Side Chains at a Nanobody Interface with a 2Fe-2S Domain

The target is a 2Fe-2S iron-sulfur cluster binding domain-containing protein from Sphingomonadales, possibly one domain of a longer chain: MTLVTVRRRDGTTQSLDWTGAGSLMEALRDAGHDVAGTCGGSCSCGTCHVYVDADAVAGLVAASEDERDMLDALADVVAVTPCSRLACQLRCDGRAALAIEIAPQP
The binder is a nanobody (VHH) of 116 residues, and its starting sequence is: QVQLQESGGGLVQAGGSLRLSCVASGRIDSIKHSVWFRQAPGKERKFVAAIYEVGVIYAESVKGRFTISRDNAKNTVHLQMNSLKPEDTAVYYCHSEFRGDYSGYWGKGTQVTVSS

Computed backbone of the complex, before any changes:
């Protein structure tokens, strides 16, 4: 179980318990955050874009070519940084805590 | 409940144009997001273009040639494909998500074949 601290687009912060079922995107959506779930196993439509805390980003599973391609496309319309990930590509890895910020809608 | 239907595919010579449409029917609110994907034989499905409430994005391979748009009054998303190349040959699928619904919906696909 991972405690996820979520900074929302309106600047407020909420916490959720991520129990490891499904991706981070499903956990966020189930907690009522405005992220989309799409694409049936592919990188999604880009609405699950989050910024991961810089201290944690290097320890995450590396982004696939498809995830990088989607993030590159998203860079045309929203800020994409080295901390950018698609939440649909992240699985609970047993860490105690993770801080994320939901990216602006594209 | 919600059904998506693509249309507008076909056979076209390289350099030609096609306009795909994806029409949503059923009891739906407005489209939240729509994405066009394509799948060539024996390949994985790949992102082509996405349209959101205000922004659009494109795969690098189609930038400048394809244009995604939508008509919310008709619950329709379009993909204008210009300067078509043989490597654009694929089945094109639309995927849409609607307000108030966490599920996305897939169309059945429309074949685009670009001959040299």
């Amino acid at each position: 179980m991972t405690l996820v601290t979520v900074r929302r687009r309106d600047g407020t912060t909420q916490s959720l318990d991520w129990t490891g079922a499904g991706s981070l995107m499903e956990a966020l959506r189930d907690a009522g955050h405005d992220v989309a779930g799409t694409c049936g196993g592919s990188c999604s439509c880009g609405t699950c874009h989050v910024y991961v805390d810089a201290d944690a980003v290097a320890g995450l599973v590396a982004a696939s070519e498809d995830e990088r391609d989607m993030l590159d496309a998203l860079a045309d319309v929203v800020a994409v940084t080295p901390c950018s990930r698609l939440a649909c590509q992240l699985r609970c890895d047993g860490r105690a805590a993770l801080a994320i910020e939901i990216a602006p809608q594209p | 409940q919600v059904q998506l239907q693509e249309s507008g595919g076909g056979l076209v010579q390289a350099g030609g144009s096609l306009r795909l449409s994806c029409v949503a029917s059923g009891r739906i609110d407005s489209i939240k997001h729509s994405v066009w994907f394509r799948q060539a034989p024996g390949k994985e499905r790949k992102f082509v273009a996405a349209i959101y409430e205000v922004g659009v994005i494109y795969a690098e391979s189609v930038k400048g040639r394809f244009t995604i748009s939508r008509d919310n009054a008709k619950n329709t998303v379009h993909l204008q494909m210009n300067s078509l190349k043989p490597e654009d040959t694929a089945v094109y699928y639309c995927h849409s998500e609607f307000r108030g619904d966490y599920s996305g919906y897939w169309g059945k696909g429309t074949q685009v074949t670009v001959s040299s």

Residues are numbered sequentially along each chain as shown, so the nanobody numbers do not follow an antibody scheme. The structures and binding effects described here all come from computation; none has been measured.

The site on the target joins a loop that includes Thr38, Cys39, Cys45 and Thr47 to a helical face with Asp66, Met70, Ala73, Leu74, Asp76 and Val77. Cysteines in domains of this kind typically hold the iron-sulfur cluster. In the starting model, binder Tyr52 sits at the centre: its side chain hydrogen bonds to the backbone of target Cys45 and packs against Cys45, Thr47 and Pro106. Binder Ile57 and Phe47 cover the nonpolar part of the helical face, while binder Lys46 and Lys63 form salt bridges with Asp66 and Asp76. Binder Lys32 pairs with target Asp34, and the CDR3 residues His95, Glu97 and Tyr102 reach Thr38, Ala36 and Arg29.

The first design carries V54R/Y102D and is predicted to improve binding, so both mutations enter the parent sequence. In CDR2, residue 54 has only slight contact with target Pro106 before and after. In CDR3, Tyr102 packs on target Arg29, whereas Asp102 makes no steady contact. A negative charge near Arg29 may still be favorable, but the two mutations are not separated.

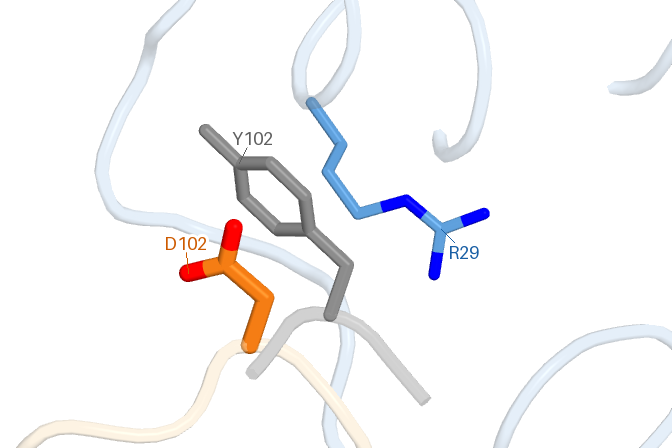
Close-up of Y102D near target Arg29, with the old side chain in gray, the new one in orange and the target's residues in blue. Throughout, dashed lines are the polar contacts of just the one model drawn; the discussion ignores those that don't recur across predictions.

The next design, E53Y/G55D/E97L, shows a large predicted loss, and the parent sequence stays. No reliable placement on the target is predicted. In the parent, Glu97 hydrogen bonds to Thr38, through both its side chain and its backbone; Glu53 and Gly55 touch the target only lightly. Leucine cannot replace a side-chain hydrogen bond, which may contribute.

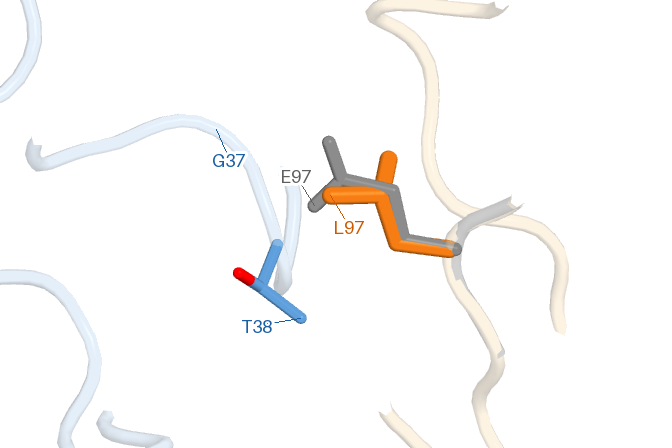
Close-up of E97L near target Gly37 and Thr38, with the variant laid onto the parent's pose.

H33N/R54V/G100N is a poorer predicted binder than the parent sequence and is not kept. Asn33 only grazes target Thr47, where His33 packed, and binder His95 loses its hydrogen bond to the backbone of Thr38. Residue 100 has no steady contact either way. R54V also removes a charged side chain able to hydrogen bond, a possible part of the loss.

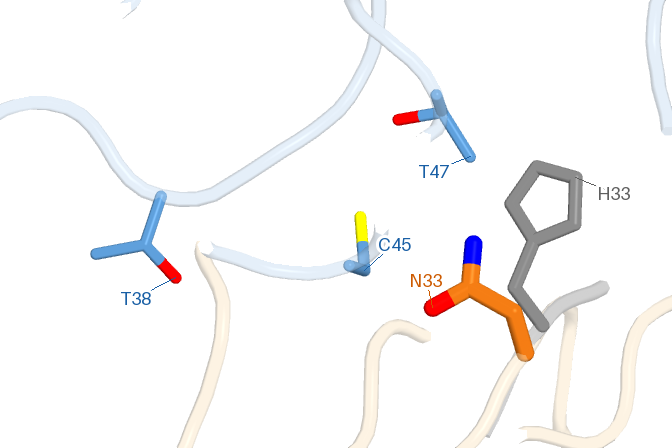
Close-up of H33N near target Thr38, Cys45 and Thr47.

With K32S/Y52A/R54H, the complex is predicted to be strongly destabilized, and the parent sequence stands. The model no longer places the binder with confidence. Lys32 had a salt bridge with target Asp34, and Tyr52 had its hydrogen bond to Cys45 and packing on Thr47 and Pro106. Alanine offers neither an aromatic ring nor a side-chain hydrogen bond, a likely handicap at this central position.

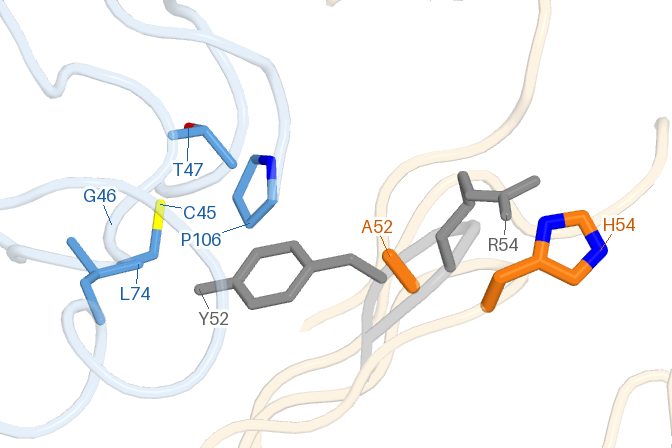
Close-up of Y52A and R54H near target Cys45, Gly46, Thr47, Leu74 and Pro106, with the variant laid onto the parent's pose.

H33N/R54V/V56P is predicted to weaken binding, so the parent sequence is unchanged. Asn33 again loses the packing on target Thr47, but other contacts grow: Val54 packs on Val77 and Pro106, Tyr52 on Leu74, and Ile57 on Met70. Residue 56 keeps its light touch on Val77. These contacts do not account for the loss.

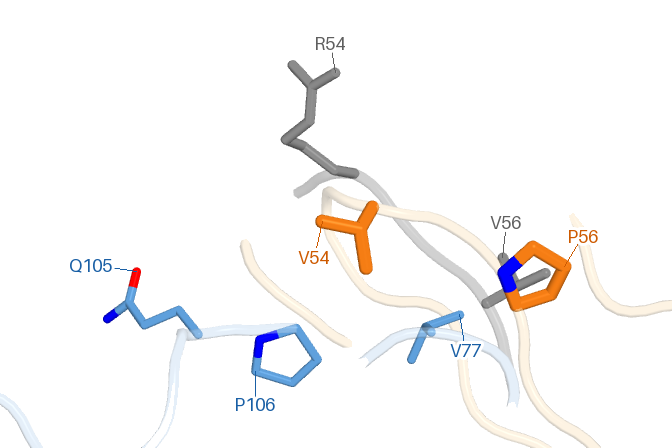
Close-up of R54V and V56P near target Val77, Gln105 and Pro106.

R54V/G55D/Y58V brings a large predicted loss and is set aside. All three parent residues touch the target lightly: Arg54 at Pro106, Gly55 at Val77 and Pro106, Tyr58 at Ala73. The mutated complex has no dependable pose. Asp55 would put a charge beside nonpolar Val77 and Pro106, which is one plausible cause.

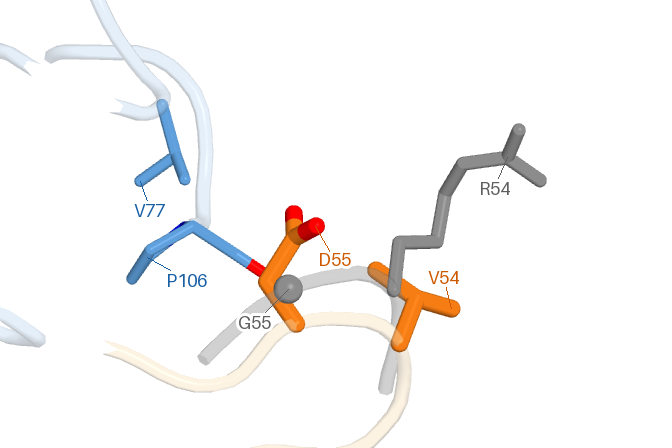
Close-up of G55D and R54V near target Val77 and Pro106.

V35E/Y52K is a far poorer predicted binder, and the parent sequence remains. Val35, in CDR1, lightly touches target Cys45, close to where Tyr52 hydrogen bonds and packs. With both positions changed, the binding pose is no longer predicted reliably. Two charged side chains replace a nonpolar one and an aromatic one, a probable mismatch with this part of the site.

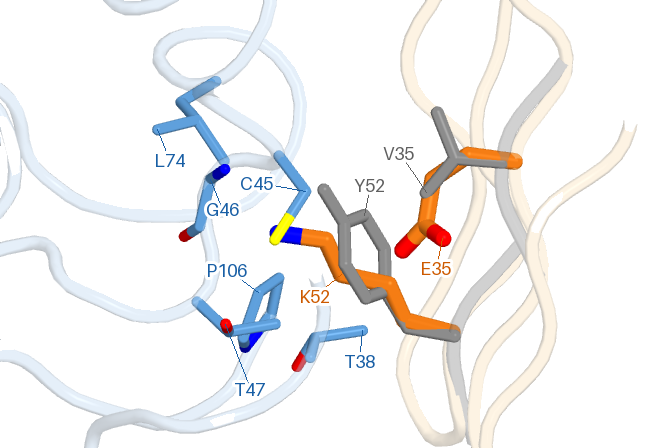
Close-up of Y52K and V35E near target Thr38, Cys45, Gly46, Thr47, Leu74 and Pro106, with the variant laid onto the parent's pose.

H33N/I57A/H95V is predicted to strengthen binding, and its three mutations join V54R/Y102D in the parent sequence. Some contacts shrink: Ala57 packs on target Ala73 alone, where Ile57 also reached Leu74 and Val77, and Val95 keeps its packing on Thr38 but not His95's hydrogen bond. Asn33 makes only light contact with Thr38 and Thr47. Elsewhere, binder Phe37 gains packing on Cys45, Arg45 on Cys43 and Tyr52 on Leu74. Smaller side chains may let these neighbors fit better, though no single mutation can be credited.

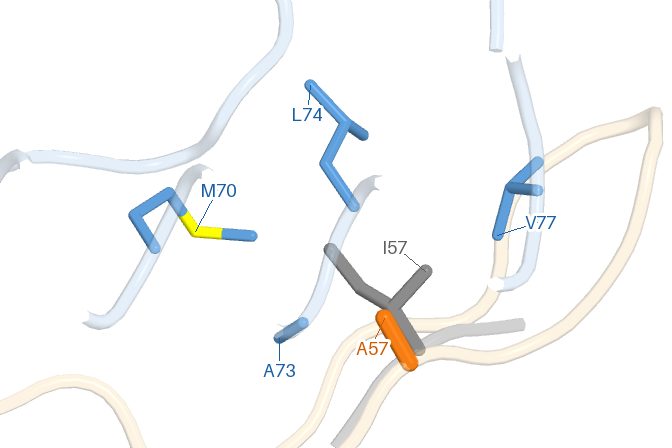
Close-up of I57A near target Met70, Ala73, Leu74 and Val77.

G55E/A57Y/Y58W gives a large predicted loss; the new parent sequence stays. Gly55 lightly touches target Val77, Ala57 packs on Ala73, and Tyr58 grazes Ala73. None of these contacts survives in a trustworthy pose. The bulk of Tyr57 may be hard to fit where alanine sits, but Glu55 and Trp58 change at the same time.

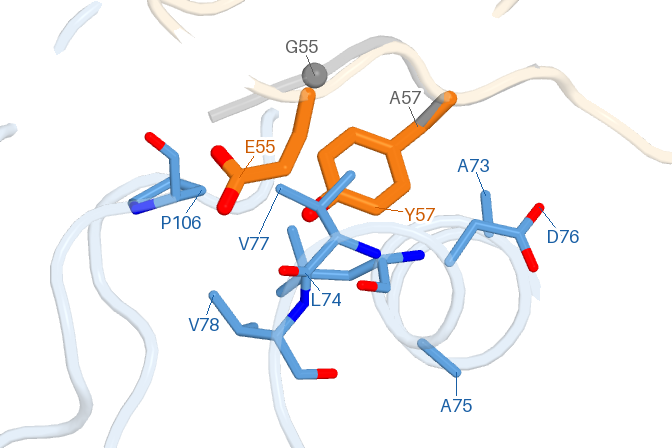
Close-up of A57Y and G55E near target Ala73, Leu74, Ala75, Asp76, Val77, Val78 and Pro106, with the variant laid onto the parent's pose.

K32Q/Y52S/R54M is predicted to impair binding severely and is not carried forward. In the current parent, the Arg54 side chain hydrogen bonds to the backbone of target Gln105, its backbone bonds to that of Pro106, and it packs on Pro106. Tyr52 now spans Cys45, Thr47, Leu74, Val77 and Pro106, while Lys32 lightly touches Gln105. The mutant has no credible pose. Serine is too small to match tyrosine's packing, and methionine cannot make arginine's side-chain hydrogen bond.

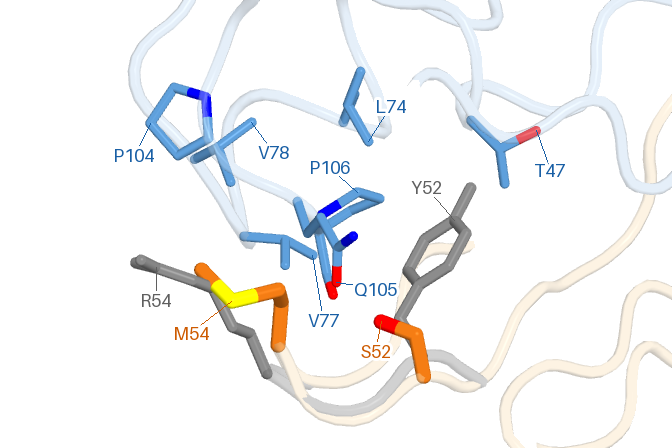
Close-up of Y52S and R54M near target Thr47, Leu74, Val77, Val78, Pro104, Gln105 and Pro106, with the variant laid onto the parent's pose.

N33Y/V56L/Y58D shows a predicted loss, leaving the parent sequence in place. Tyr33 packs on target Thr47, and the backbone of binder Glu53 gains a hydrogen bond with that of Pro106. Against this, Glu97 no longer packs on Thr38, and Asp58 lies close to target Asp76. Repulsion between these like charges may outweigh the gains. Residue 56 contacts Asp76 and Val77 lightly throughout.

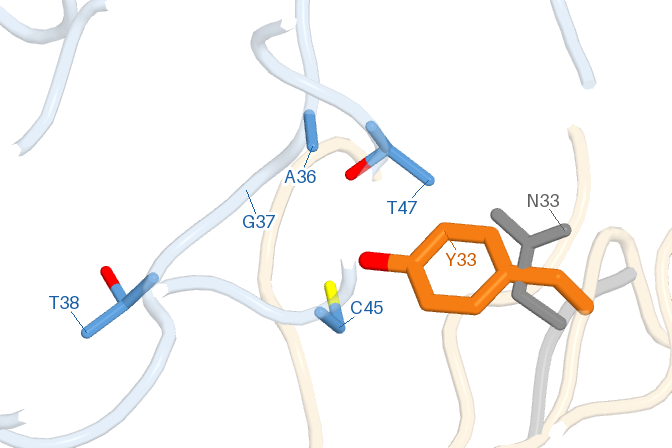
Close-up of N33Y near target Ala36, Gly37, Thr38, Cys45 and Thr47.

S30N/K32E is predicted to destabilize the complex, so neither mutation is kept. Residue 30 has no steady contact before or after, and Glu32 loses lysine's light touch on target Gln105. Farther away, binder Phe37 and Arg45 stop packing on Cys43. Reversing the charge at position 32 may be unfavorable, since target Asp34 lies near enough to pair with Lys32 in the starting model.

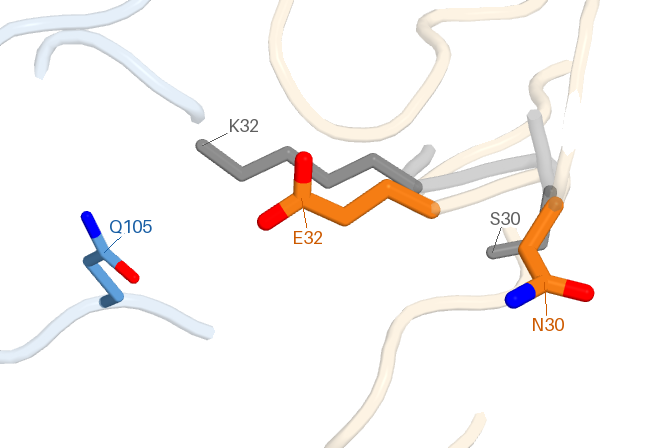
Close-up of K32E and S30N near target Gln105.

V35Y/Y52V is much the poorer predicted binder, and the parent sequence holds. Val35 makes a light contact with target Cys45; Tyr52 makes its hydrogen bond there and packs widely around it. The exchange leaves no well-defined pose. Valine at 52 keeps some nonpolar character but has no side-chain hydrogen bond to offer, while the larger Tyr35 may crowd its surroundings.

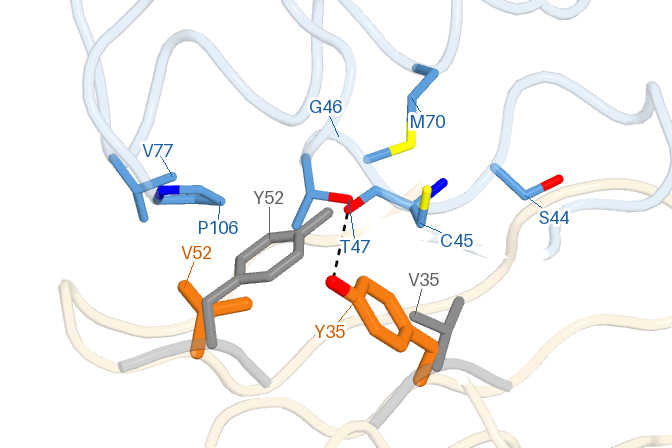
Close-up of Y52V and V35Y near target Ser44, Cys45, Gly46, Thr47, Met70, Val77 and Pro106.

E53G/S96D/E97D causes a large predicted loss and is dropped. The Glu97 side chain hydrogen bonds to target Thr38 and packs on it, with Ser96 lightly touching the same residue and Glu53 grazing Gln105 and Pro106. No firm pose is found for the mutant. Aspartate keeps the charge of Glu97 but is shorter, so it may not reach Thr38 as well.

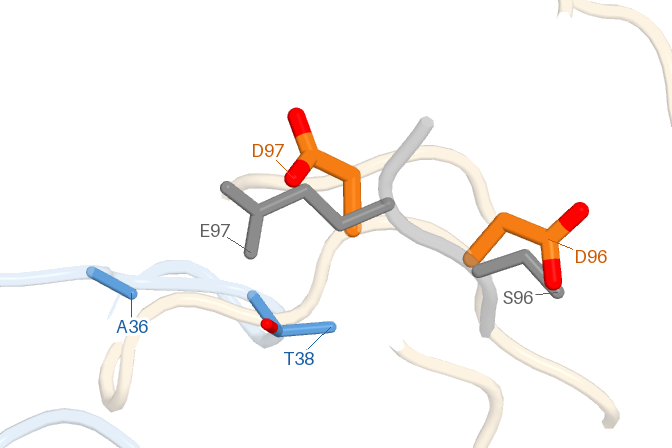
Close-up of E97D and S96D near target Ala36 and Thr38, with the variant laid onto the parent's pose.

Y52R/V56L is predicted to weaken binding greatly, and the parent sequence is retained. Val56 has only light contact with target Asp76 and Val77, whereas Tyr52 has its full set of contacts. The model gives no secure placement of the mutant. Arginine is long and can hydrogen bond, but it puts a charge in place of an aromatic ring beside Leu74, Val77 and Pro106.

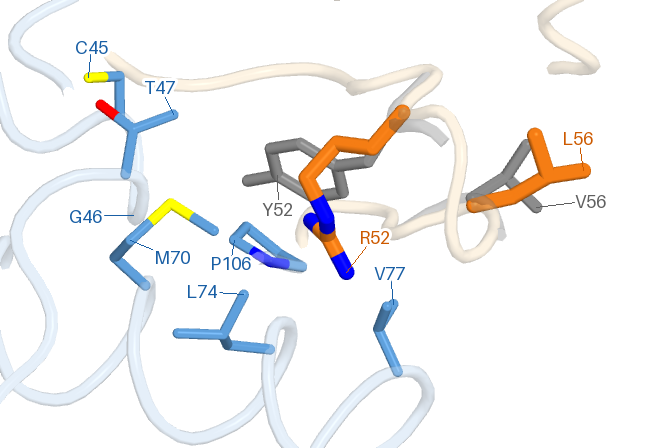
Close-up of Y52R and V56L near target Cys45, Gly46, Thr47, Met70, Leu74, Val77 and Pro106, with the variant laid onto the parent's pose.

Y52N/R54N/G104L also suffers a large predicted loss and leaves the parent sequence as it was. Tyr52 and Arg54 together cover much of the target from Cys45 to Pro106, and Gly104 lightly touches Thr38. The mutant's pose cannot be predicted with confidence. Asparagine can hydrogen bond, but it is probably too short to replace either large side chain.

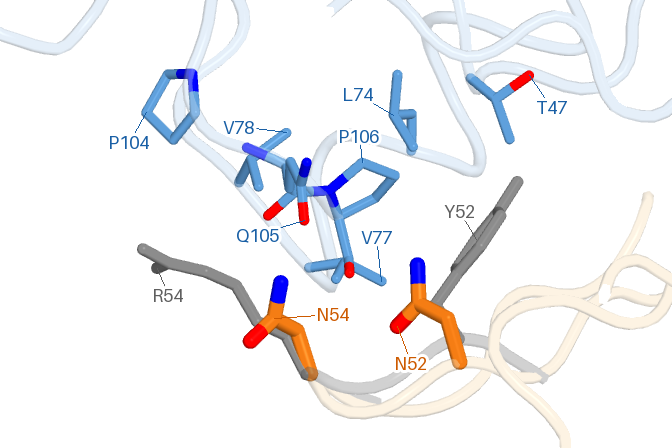
Close-up of Y52N and R54N near target Thr47, Leu74, Val77, Val78, Pro104, Gln105 and Pro106, with the variant laid onto the parent's pose.

N33Y/E53Q/V56I is a poorer predicted binder, and none of its mutations is adopted. Tyr33 packs on target Ala36 and Thr47 and hydrogen bonds to Thr38. Yet binder Arg45 loses packing on Cys43, Tyr52 on Thr47 and Val95 on Thr38. Tyr33 may gain its contacts at its neighbors' expense. Residues 53 and 56 have light contacts in both versions.

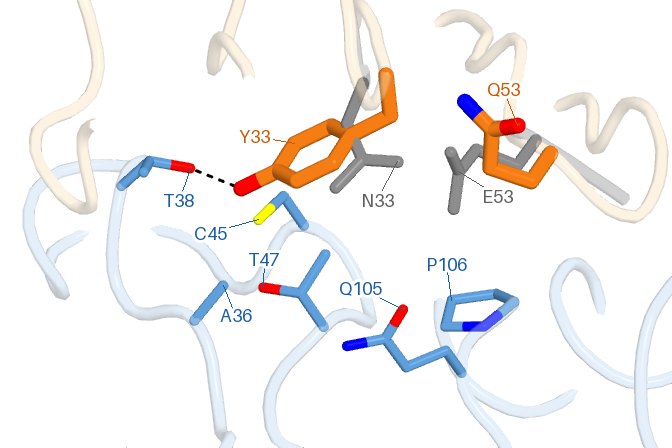
Close-up of N33Y and E53Q near target Ala36, Thr38, Cys45, Thr47, Gln105 and Pro106.

R54L/D102Y/G104R is predicted to impair binding by a wide margin, so the parent sequence is again unchanged. Arg54 has its hydrogen bonds and packing at target Gln105 and Pro106, the backbone of Asp102 hydrogen bonds to Arg29, and Gly104 grazes Thr38. The mutant has no convincing pose. Leucine cannot make arginine's side-chain hydrogen bond, and D102Y removes a negative charge near Arg29.

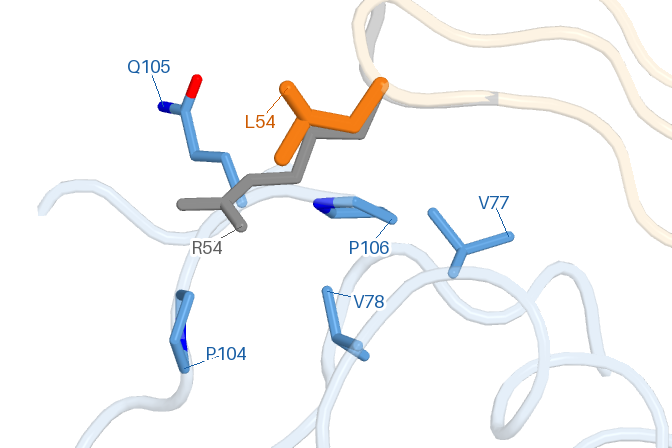
Close-up of R54L near target Val77, Val78, Pro104, Gln105 and Pro106, with the variant laid onto the parent's pose.

The best design is therefore the parent sequence with H33N/V54R/I57A/H95V/Y102D, predicted to bind far better than the start, with moderate confidence in its interface: QVQLQESGGGLVQAGGSLRLSCVASGRIDSIKNSVWFRQAPGKERKFVAAIYERGVAYAESVKGRFTISRDNAKNTVHLQMNSLKPEDTAVYYCVSEFRGDDSGYWGKGTQVTVSS

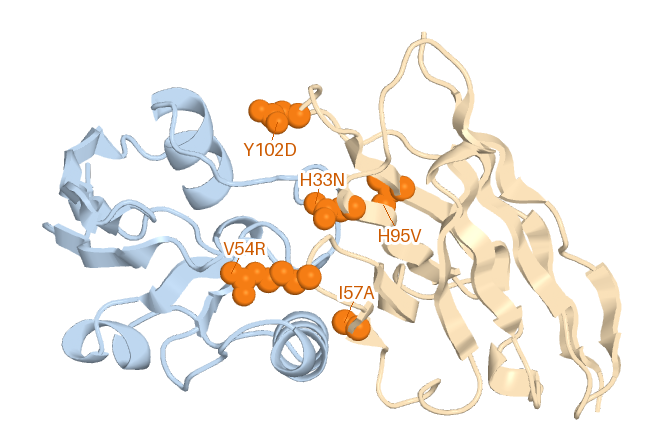
The whole final complex, with the target in pale blue, the binder in pale orange and the side chains that differ from the start as orange spheres.

What does this target want from a binder? The predictions most consistently favor tyrosine at 52, an aromatic side chain that also hydrogen bonds to the backbone of Cys45. Alanine, lysine, serine, valine, arginine and asparagine there all accompany large losses, though never alone. Arginine at 54 suits the Gln105 and Pro106 end, and every replacement tried comes with a loss, again in company. At 57 a small side chain is favored beside Ala73, and Tyr57 is one to avoid.

In CDR3, glutamate at 97 appears to suit Thr38, with leucine and aspartate both found in failed combinations. Aspartate at 102, near Arg29, and valine at 95 each arrive within an improved group, so their own shares are unknown. In CDR1, lysine at 32 and a small, uncharged residue at 35 look safest. Asparagine at 33 appears in losing designs as well as a winning one, while the larger tyrosine gains contacts without a predicted benefit. Acidic residues at 55 are best avoided.

The framework contributes too: Lys46 and Lys63 pair with Asp66 and Asp76, while Phe37, Phe47 and Trp106 supply nonpolar packing. None of these was varied, nor was Glu44, whose charge lies unfavorably close to Asp66, so their importance is inferred from contacts alone.